A phenylalanine sits amid the strands of our site, with small hydrophobic residues and a run of charged ones nearby. The target is an adhesin from Methanobrevibacter sp., possibly just one domain of it, and the binder is an antibody Fv with heavy (HC) and light (LC) chains, each numbered sequentially. All structures and binding outcomes here are computed estimates, and none has been measured.

Target: MTANSYTGFINTNRLYETIASVASFSFTSGKKYVMQVRGSAEIKIANAEFEVRNEKFEYDAGDDTIYIKTDGVGCTLTILEG

Starting binder: VH: QVQLVQSGAEVKKPGESVKVSCKASGYTSSVHPLHWVRQAPGQGLEWMGWIVPQFGVIQYNEKFKGRVTITADKSTSTAYMELSSLRSEDTAVYYCARLGSGDEYWGQGTTVTVSS VL: DIQMTQSPSSLSASVGDRVTITCKASQNIDSYLAWYQQKPGKAPKLLISSASSLQSGVPSRFSGSGSGTDFTLTISSLQPEDFATYFCQQDWTGPWTFGQGTKVEIK

Modelled complex:
Amino acid sequence: MTANSYTGFINTNRLYETIASVASFSFTSGKKYVMQVRGSAEIKIANAEFEVRNEKFEYDAGDDTIYIKTDGVGCTLTILEG
Amino acid sequence: QVQLVQSGAEVKKPGESVKVSCKASGYTSSVHPLHWVRQAPGQGLEWMGWIVPQFGVIQYNEKFKGRVTITADKSTSTAYMELSSLRSEDTAVYYCARLGSGDEYWGQGTTVTVSS
Amino acid sequence: DIQMTQSPSSLSASVGDRVTITCKASQNIDSYLAWYQQKPGKAPKLLISSASSLQSGVPSRFSGSGSGTDFTLTISSLQPEDFATYFCQQDWTGPWTFGQGTKVEIK
């Protein structure tokens, strides 16, 4: 089952978890997504890492797994296909 | 060492588009964010956006209202910034840069002049 | 967007002077503040990251301080090569924004 969007609170408690598992969301390779974080999180794709804080970014999904790590407080993650 | 080499100066008319290239050499890690920053004559710096070239992660400055498109070609280690619907106030030096976390490299800058 | 306001916009100083430049953010950016030096015709050069972390190869006469909204760059003893324009920049959240710059000129 593939969802077009996700919005939810997540807390990985300082560990990297796949976005697929914590959001129960499947990215489709070749599709574009808008990713938004309310709060703070770190994002990792293979060996690329970057921080996001109350901001959004675009993601052209490929074959690599995308991970998210929150602090102990967690964050709200929104994923919109578009 | 890492070098960012940008395309040459451009002269454009209002309404046209410009596409500036930025080729990385030396250490060509495409997993680090590559930023685009511009500086109008006698003015400060203005951030345009960034891309993680390897993975298609992009953030834009909304000020440009969708006029900017940032892309990358991993096979040539080259990133591009295209600015459309040019106006005279878009006259600036455009820089690509690897910024953040203590590591920092800048391209030499590309002068874009928009005049009638 | 987070506005970054520098003071002063320019100053004149002599070799050996202590120079202080301030930068104020329109909201809390913790310590996500960088300082850059730019000379005419050149790209900016990073001096200080994370408000106070001196970059490798940057002389120890440069120092940064502050957190939250109020930040300071200090040059303890100005040298001839330090005459330049200085910018602060926040990397707390997008869009990343720069101060308007402070030009340090020889007296």

At the outset, HC CDR-H2 covers target Phe50 and makes backbone hydrogen bonds with target Glu58 and Asp60, while the LC meets target Glu51, Arg53 and Glu55. Each round edits the template, our best design so far.

## Round 1

Q: Is any binding benefit predicted from HC Trp50→Tyr with LC Trp92→Tyr?

A: None; they are a large liability. HC Trp50 in CDR-H2 rests on target Phe50, while LC Trp92 in CDR-L3 lies against target Arg53 and bonds to it through the backbone. The variant has no reliable pose. Smaller rings may cover too little, though either edit could be responsible.

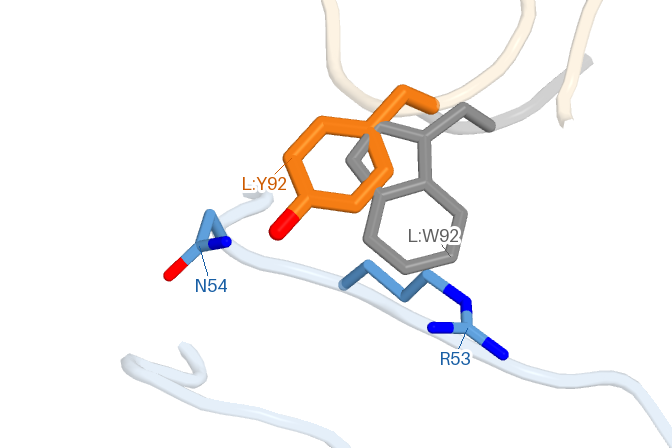
LC Trp92→Tyr beside target Arg53 and Asn54, with the old side chain gray, the new orange and the target blue. The close-ups each come from a single predicted structure, whose polar contacts are dashed; a bond that most other predictions lack is treated as absent in the text.

## Round 2

Q: Do LC Tyr32→Asp and LC Gly94→Tyr compromise binding?

A: Yes, severely, in the prediction. Tyr32 in CDR-L1 hydrogen-bonds to target Glu51 and Arg53, and the Gly94 backbone in CDR-L3 to target Glu55. No convincing pose remains. Aspartate might repel Glu51, or tyrosine crowd Glu55.

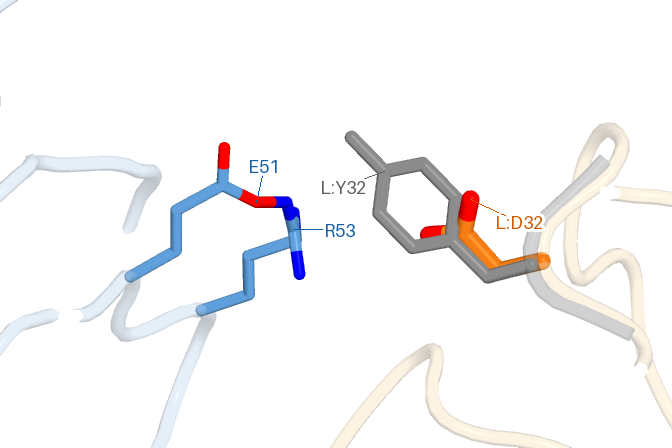
LC Tyr32→Asp overlaid on the template pose near target Glu51 and Arg53.

## Round 3

Q: Is the HC Val52→Ile variant predicted to bind more strongly?

A: Yes, much more strongly. Valine in CDR-H2 only grazes target Ala48, whereas isoleucine settles against target Phe50. The extra carbon probably fills a hydrophobic gap. This becomes the template.

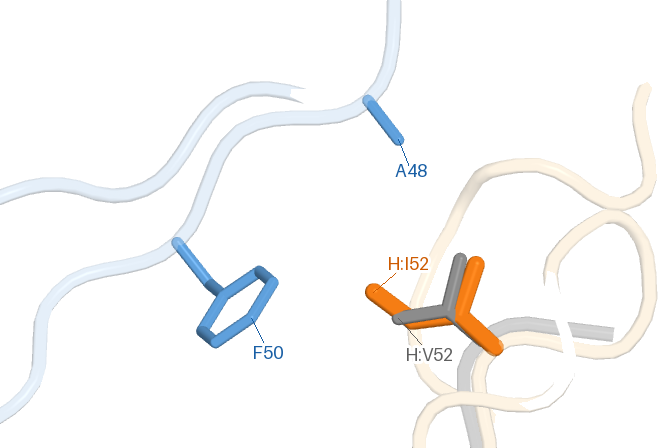
HC Val52→Ile beside target Ala48 and Phe50.

## Round 4

Q: Can we say that HC Val57→Thr outperforms the template?

A: No, it is computed to underperform badly. This CDR-H2 valine touches target Phe50 and Phe57; with threonine, the pose is uncertain. The shapes are similar, so burying a hydroxyl against aromatic rings is the likely cost.

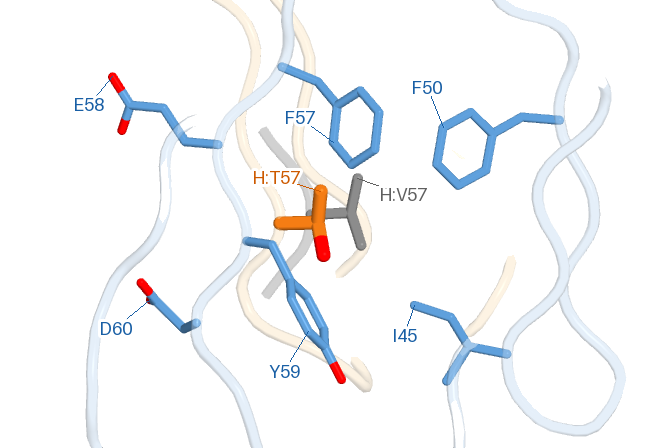
HC Val57→Thr overlaid on the template pose near target Phe50 and Phe57.

## Round 5

Q: Briefly, how do HC Ile58→Val and LC Thr93→Arg change binding?

A: They erode predicted binding. Valine keeps the CDR-H2 backbone bond to target Glu58. Thr93 in CDR-L3 nestles against target Arg53 and bonds to its backbone, but arginine merely brushes that region, making it the likelier cause.

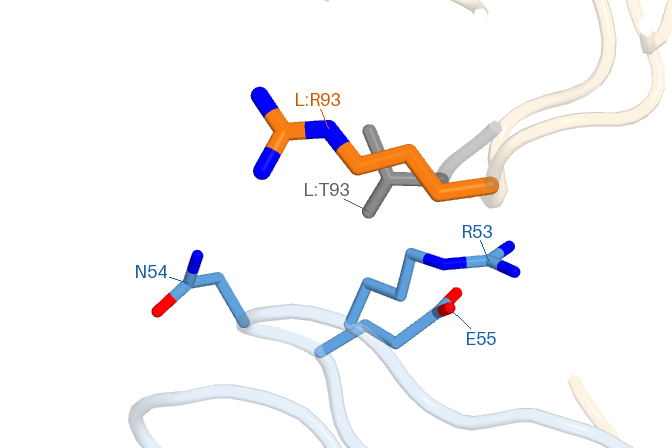
LC Thr93→Arg beside target Arg53, Asn54 and Glu55.

## Round 6

Q: Would you say HC Phe55→Ser with LC Asp91→Glu weakens or strengthens the grip?

A: The modelled grip weakens greatly, leaving no dependable pose. Phe55 in CDR-H2 covers target Ile45, Ala46, Ala48 and Asp64, while Asp91 in CDR-L3 hardly reaches target Arg53. Serine may be too small to cover that patch.

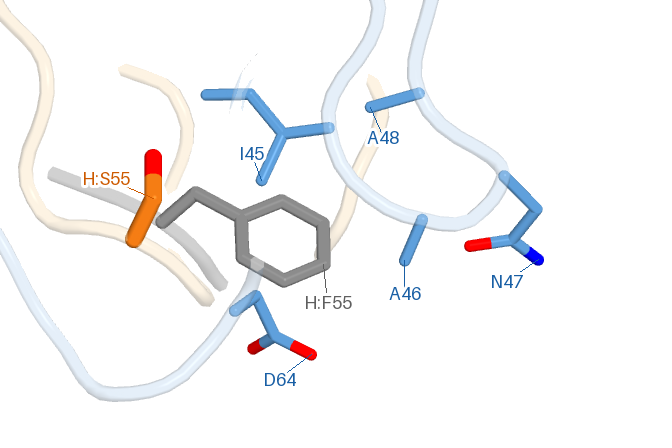
HC Phe55→Ser overlaid on the template pose near target Ile45, Ala46, Ala48 and Asp64.

## Round 7

Q: Is there any benefit from HC Phe55→Gln with HC Ile58→Lys?

A: Neither benefit nor harm is predicted. Glutamine still covers target Ile45 and Ala48, while lysine keeps the backbone bond and also leans on target Glu58. A ring at HC 55 seems dispensable, at least in this pairing.

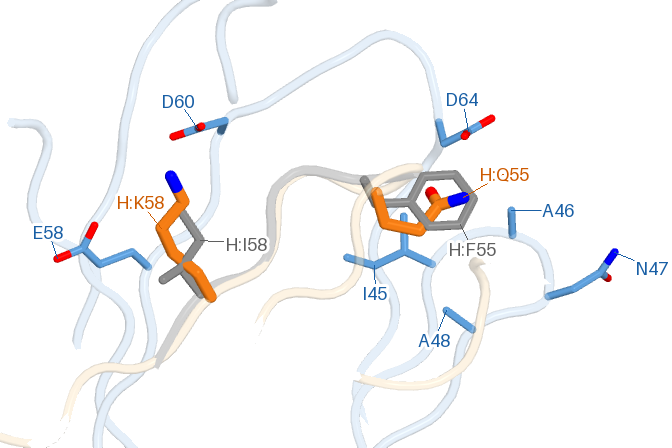
HC Phe55→Gln and Ile58→Lys near target Ile45, Ala48 and Glu58.

## Round 8

Q: Do HC Ile52→Trp and HC Gly56→Leu compromise binding?

A: Yes, a large loss is computed. Ile52 fits against target Phe50 and Gly56 bonds to the backbone of target Asp60, but the variant finds no credible pose. The added bulk may overcrowd CDR-H2.

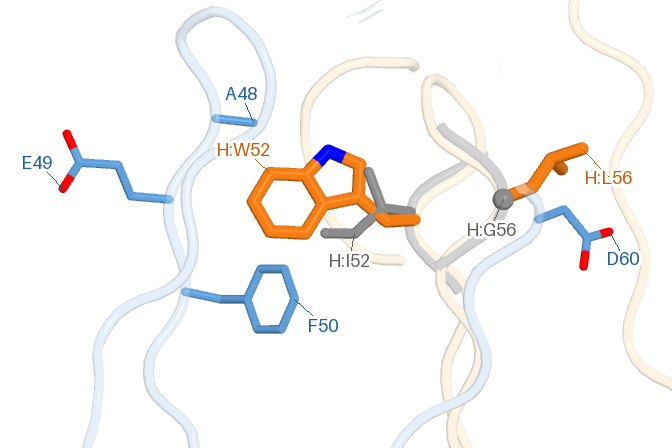
HC Ile52→Trp and Gly56→Leu near target Ala48, Phe50 and Asp60.

## Round 9

Q: Should HC Val31→Ser with LC Tyr32→Pro bind more strongly?

A: No, it is predicted to bind more weakly. In CDR-H1, serine trades contact with target Asn47 and Ala48 for a hydrogen bond to Asn47. Proline gives up the tyrosine's hold on target Glu51 and Arg53, probably the greater loss.

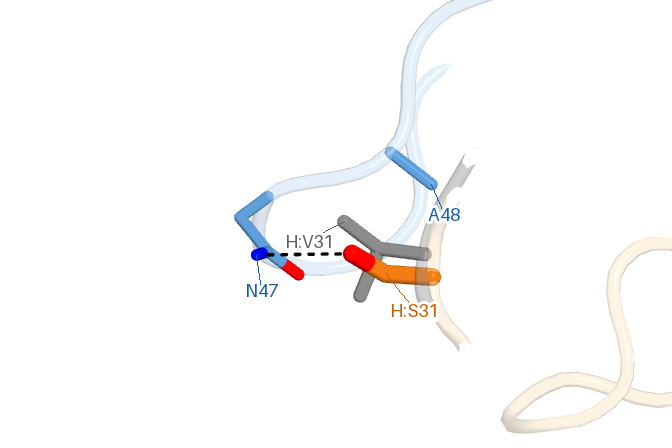
HC Val31→Ser beside target Asn47 and Ala48.

## Round 10

Q: Does HC Gly56→Val with HC Ile58→Leu outperform the template?

A: No, predicted performance is on par. The backbone bonds to target Asp60 and Glu58 survive, the new side chains touch those residues, and HC Val57 reaches target Tyr59. Added contact need not bring a gain.

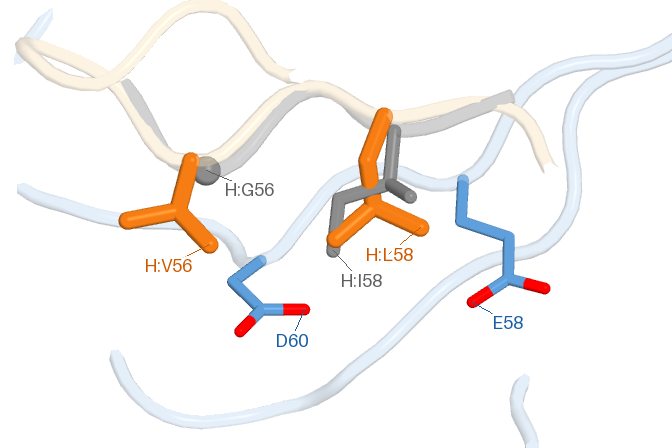
HC Gly56→Val and Ile58→Leu beside target Asp60 and Glu58.

## Round 11

Q: How does HC Gln59→Glu change binding?

A: It sharply erodes computed binding. This CDR-H2 glutamine hydrogen-bonds to target Glu55 and the backbone of target Lys56; glutamate yields no trustworthy pose. Repulsion from Glu55 is the natural inference.

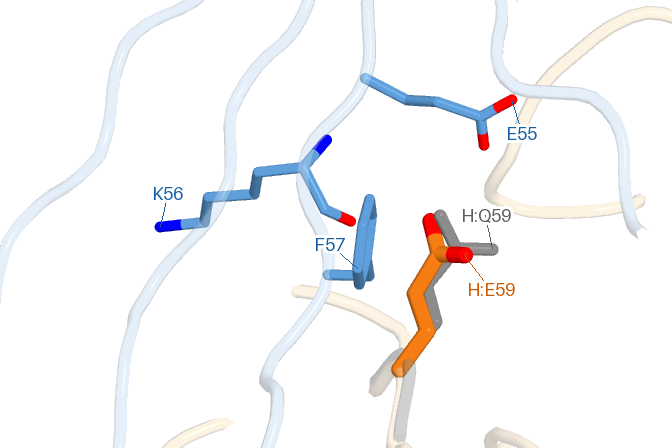
HC Gln59→Glu overlaid on the template pose near target Glu55, Lys56 and Phe57.

## Round 12

Q: Do HC Val31→Asp and HC Gln59→Leu loosen or tighten the grip?

A: They tighten the predicted grip. Aspartate only skims target Asn47 and Ala48, and leucine rests on target Glu55 without glutamine's hydrogen bonds. The backbone bond to target Asp60 shifts from HC Gly56 to HC Phe55. These contacts do not explain the gain. Both edits enter the template.

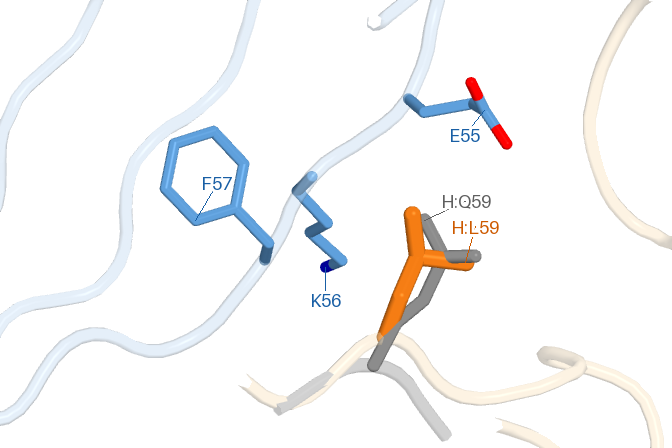
HC Gln59→Leu beside target Glu55, Lys56 and Phe57.

## Round 13

Q: Does LC Gly94→Val offer any benefit?

A: None; it is a predicted liability. Valine keeps the backbone bond and presses on target Glu55, but HC Ile52 loses a contact with target Ala48. A side chain here may nudge the binder out of position.

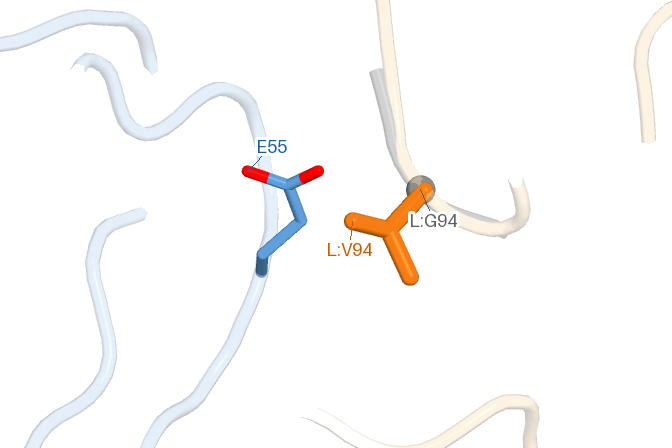
LC Gly94→Val beside target Glu55.

## Round 14

Q: Does HC Trp50→Phe compromise binding?

A: Yes, according to the model. The smaller ring scarcely reaches target Phe50, and HC Val57 loses target Phe57. Tryptophan's breadth seems to support this hydrophobic cluster.

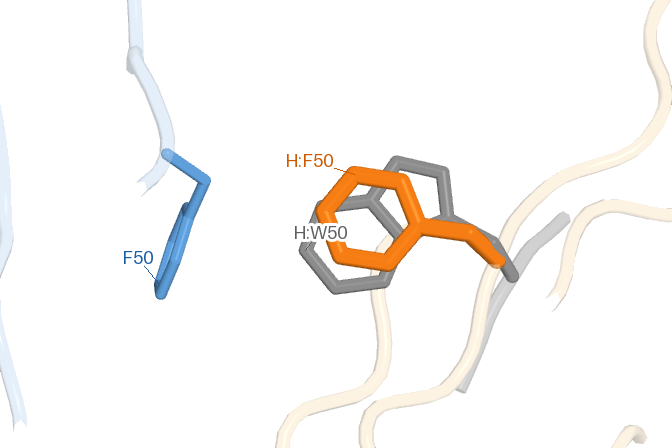
HC Trp50→Phe beside target Phe50.

## Round 15

Q: Is HC Gly56→Ser with HC Ile58→Met expected to bind more strongly?

A: No, more weakly. Serine takes over the backbone bond to target Asp60 from HC Phe55, methionine keeps the bond to target Glu58 while adding side-chain contact, and HC Asp31 bonds to target Asn47. The contacts leave this decline unexplained.

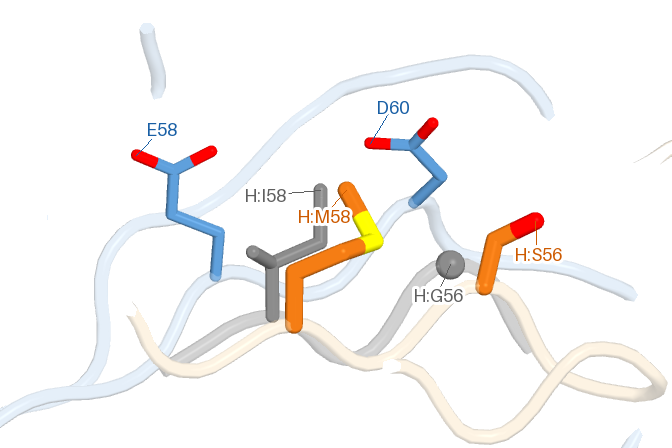
HC Gly56→Ser and Ile58→Met beside target Asp60 and Glu58.

## Round 16

Q: Is it fair to say HC Ile58→Leu with LC Gly94→Ala beats the template?

A: No, it underperforms in the prediction. Both keep their backbone bonds and add contact, with target Glu58 and Glu55 respectively. Leucine was tolerated in round 10, so suspicion falls on losing glycine.

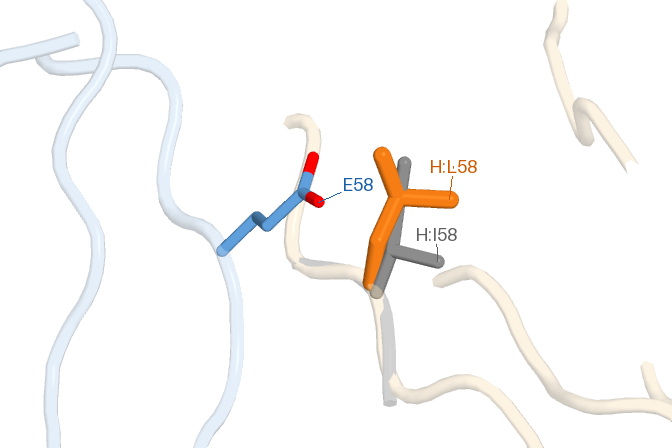
HC Ile58→Leu beside target Glu58.

## Round 17

Q: What do HC Phe55→Leu and LC Gly94→Tyr do to binding?

A: They greatly erode modelled binding. Leucine holds target Ile45 and Ala46 but loses Ala48 and Asp64. Tyrosine lies on target Glu55 without the backbone bond, and LC Tyr32 lets go of target Glu51. Crowding at LC 94 again looks plausible, though leucine may contribute.

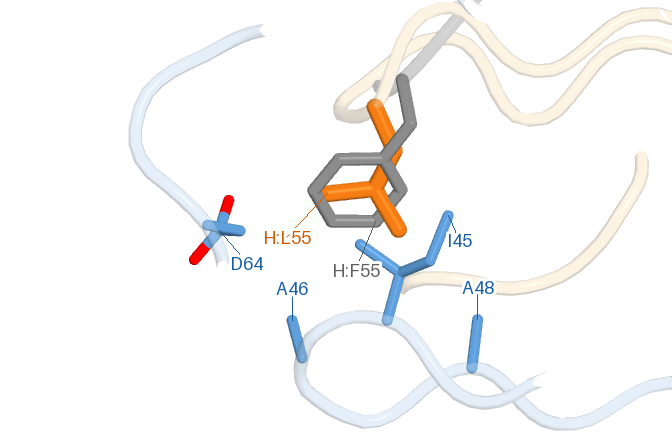
HC Phe55→Leu near target Ile45, Ala46, Ala48 and Asp64.

## Round 18

Q: Would you expect HC Phe55→Ile with LC Trp96→Arg to weaken or strengthen the grip?

A: The computed grip strengthens. Isoleucine keeps target Ile45 and Ala48 and reaches Phe50, while the Asp60 backbone bond returns to HC Gly56. In CDR-L3, arginine forms a salt bridge with target Glu55 where tryptophan had no lasting contact. Either edit could help, and both are kept.

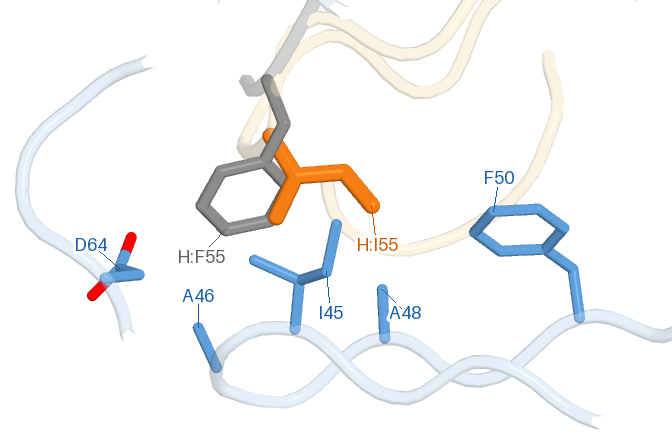
HC Phe55→Ile near target Ile45, Ala48 and Phe50.

## What the target wants

The best design carries HC Val31→Asp, Val52→Ile, Phe55→Ile and Gln59→Leu, plus LC Trp96→Arg. It has a confidently modelled interface and is predicted to bind far better than the start.

Final binder: VH: QVQLVQSGAEVKKPGESVKVSCKASGYTSSDHPLHWVRQAPGQGLEWMGWIIPQIGVILYNEKFKGRVTITADKSTSTAYMELSSLRSEDTAVYYCARLGSGDEYWGQGTTVTVSS VL: DIQMTQSPSSLSASVGDRVTITCKASQNIDSYLAWYQQKPGKAPKLLISSASSLQSGVPSRFSGSGSGTDFTLTISSLQPEDFATYFCQQDWTGPRTFGQGTKVEIK

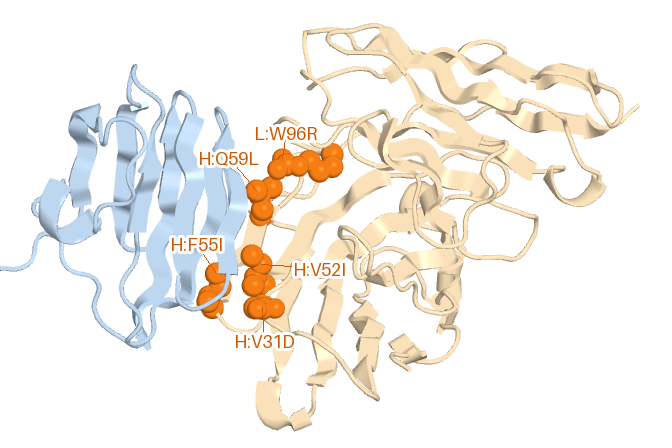
The final complex, with the target pale blue, the binder pale orange and the changed side chains as orange spheres.

The predictions favor a snug hydrophobic cover over target Phe50: a broad tryptophan at HC 50, isoleucine at HC 52 and valine at HC 57. HC 55 suits a side chain that reaches target Ile45 and Ala48, and HC Leu59 ends up against target Phe57. HC 56 and 58 mainly supply backbone bonds to target Asp60 and Glu58; changing their side chains brings no predicted gain.

On the charged side, the predictions favor keeping LC Tyr32, Trp92 and Thr93 around target Arg53, and meeting target Glu55 with LC Gly94 and, on the evidence of a paired edit, LC Arg96. They argue against a smaller ring at HC 50, a hydroxyl at HC 57, a negative charge at HC 59 and any of the side chains tried at LC 94.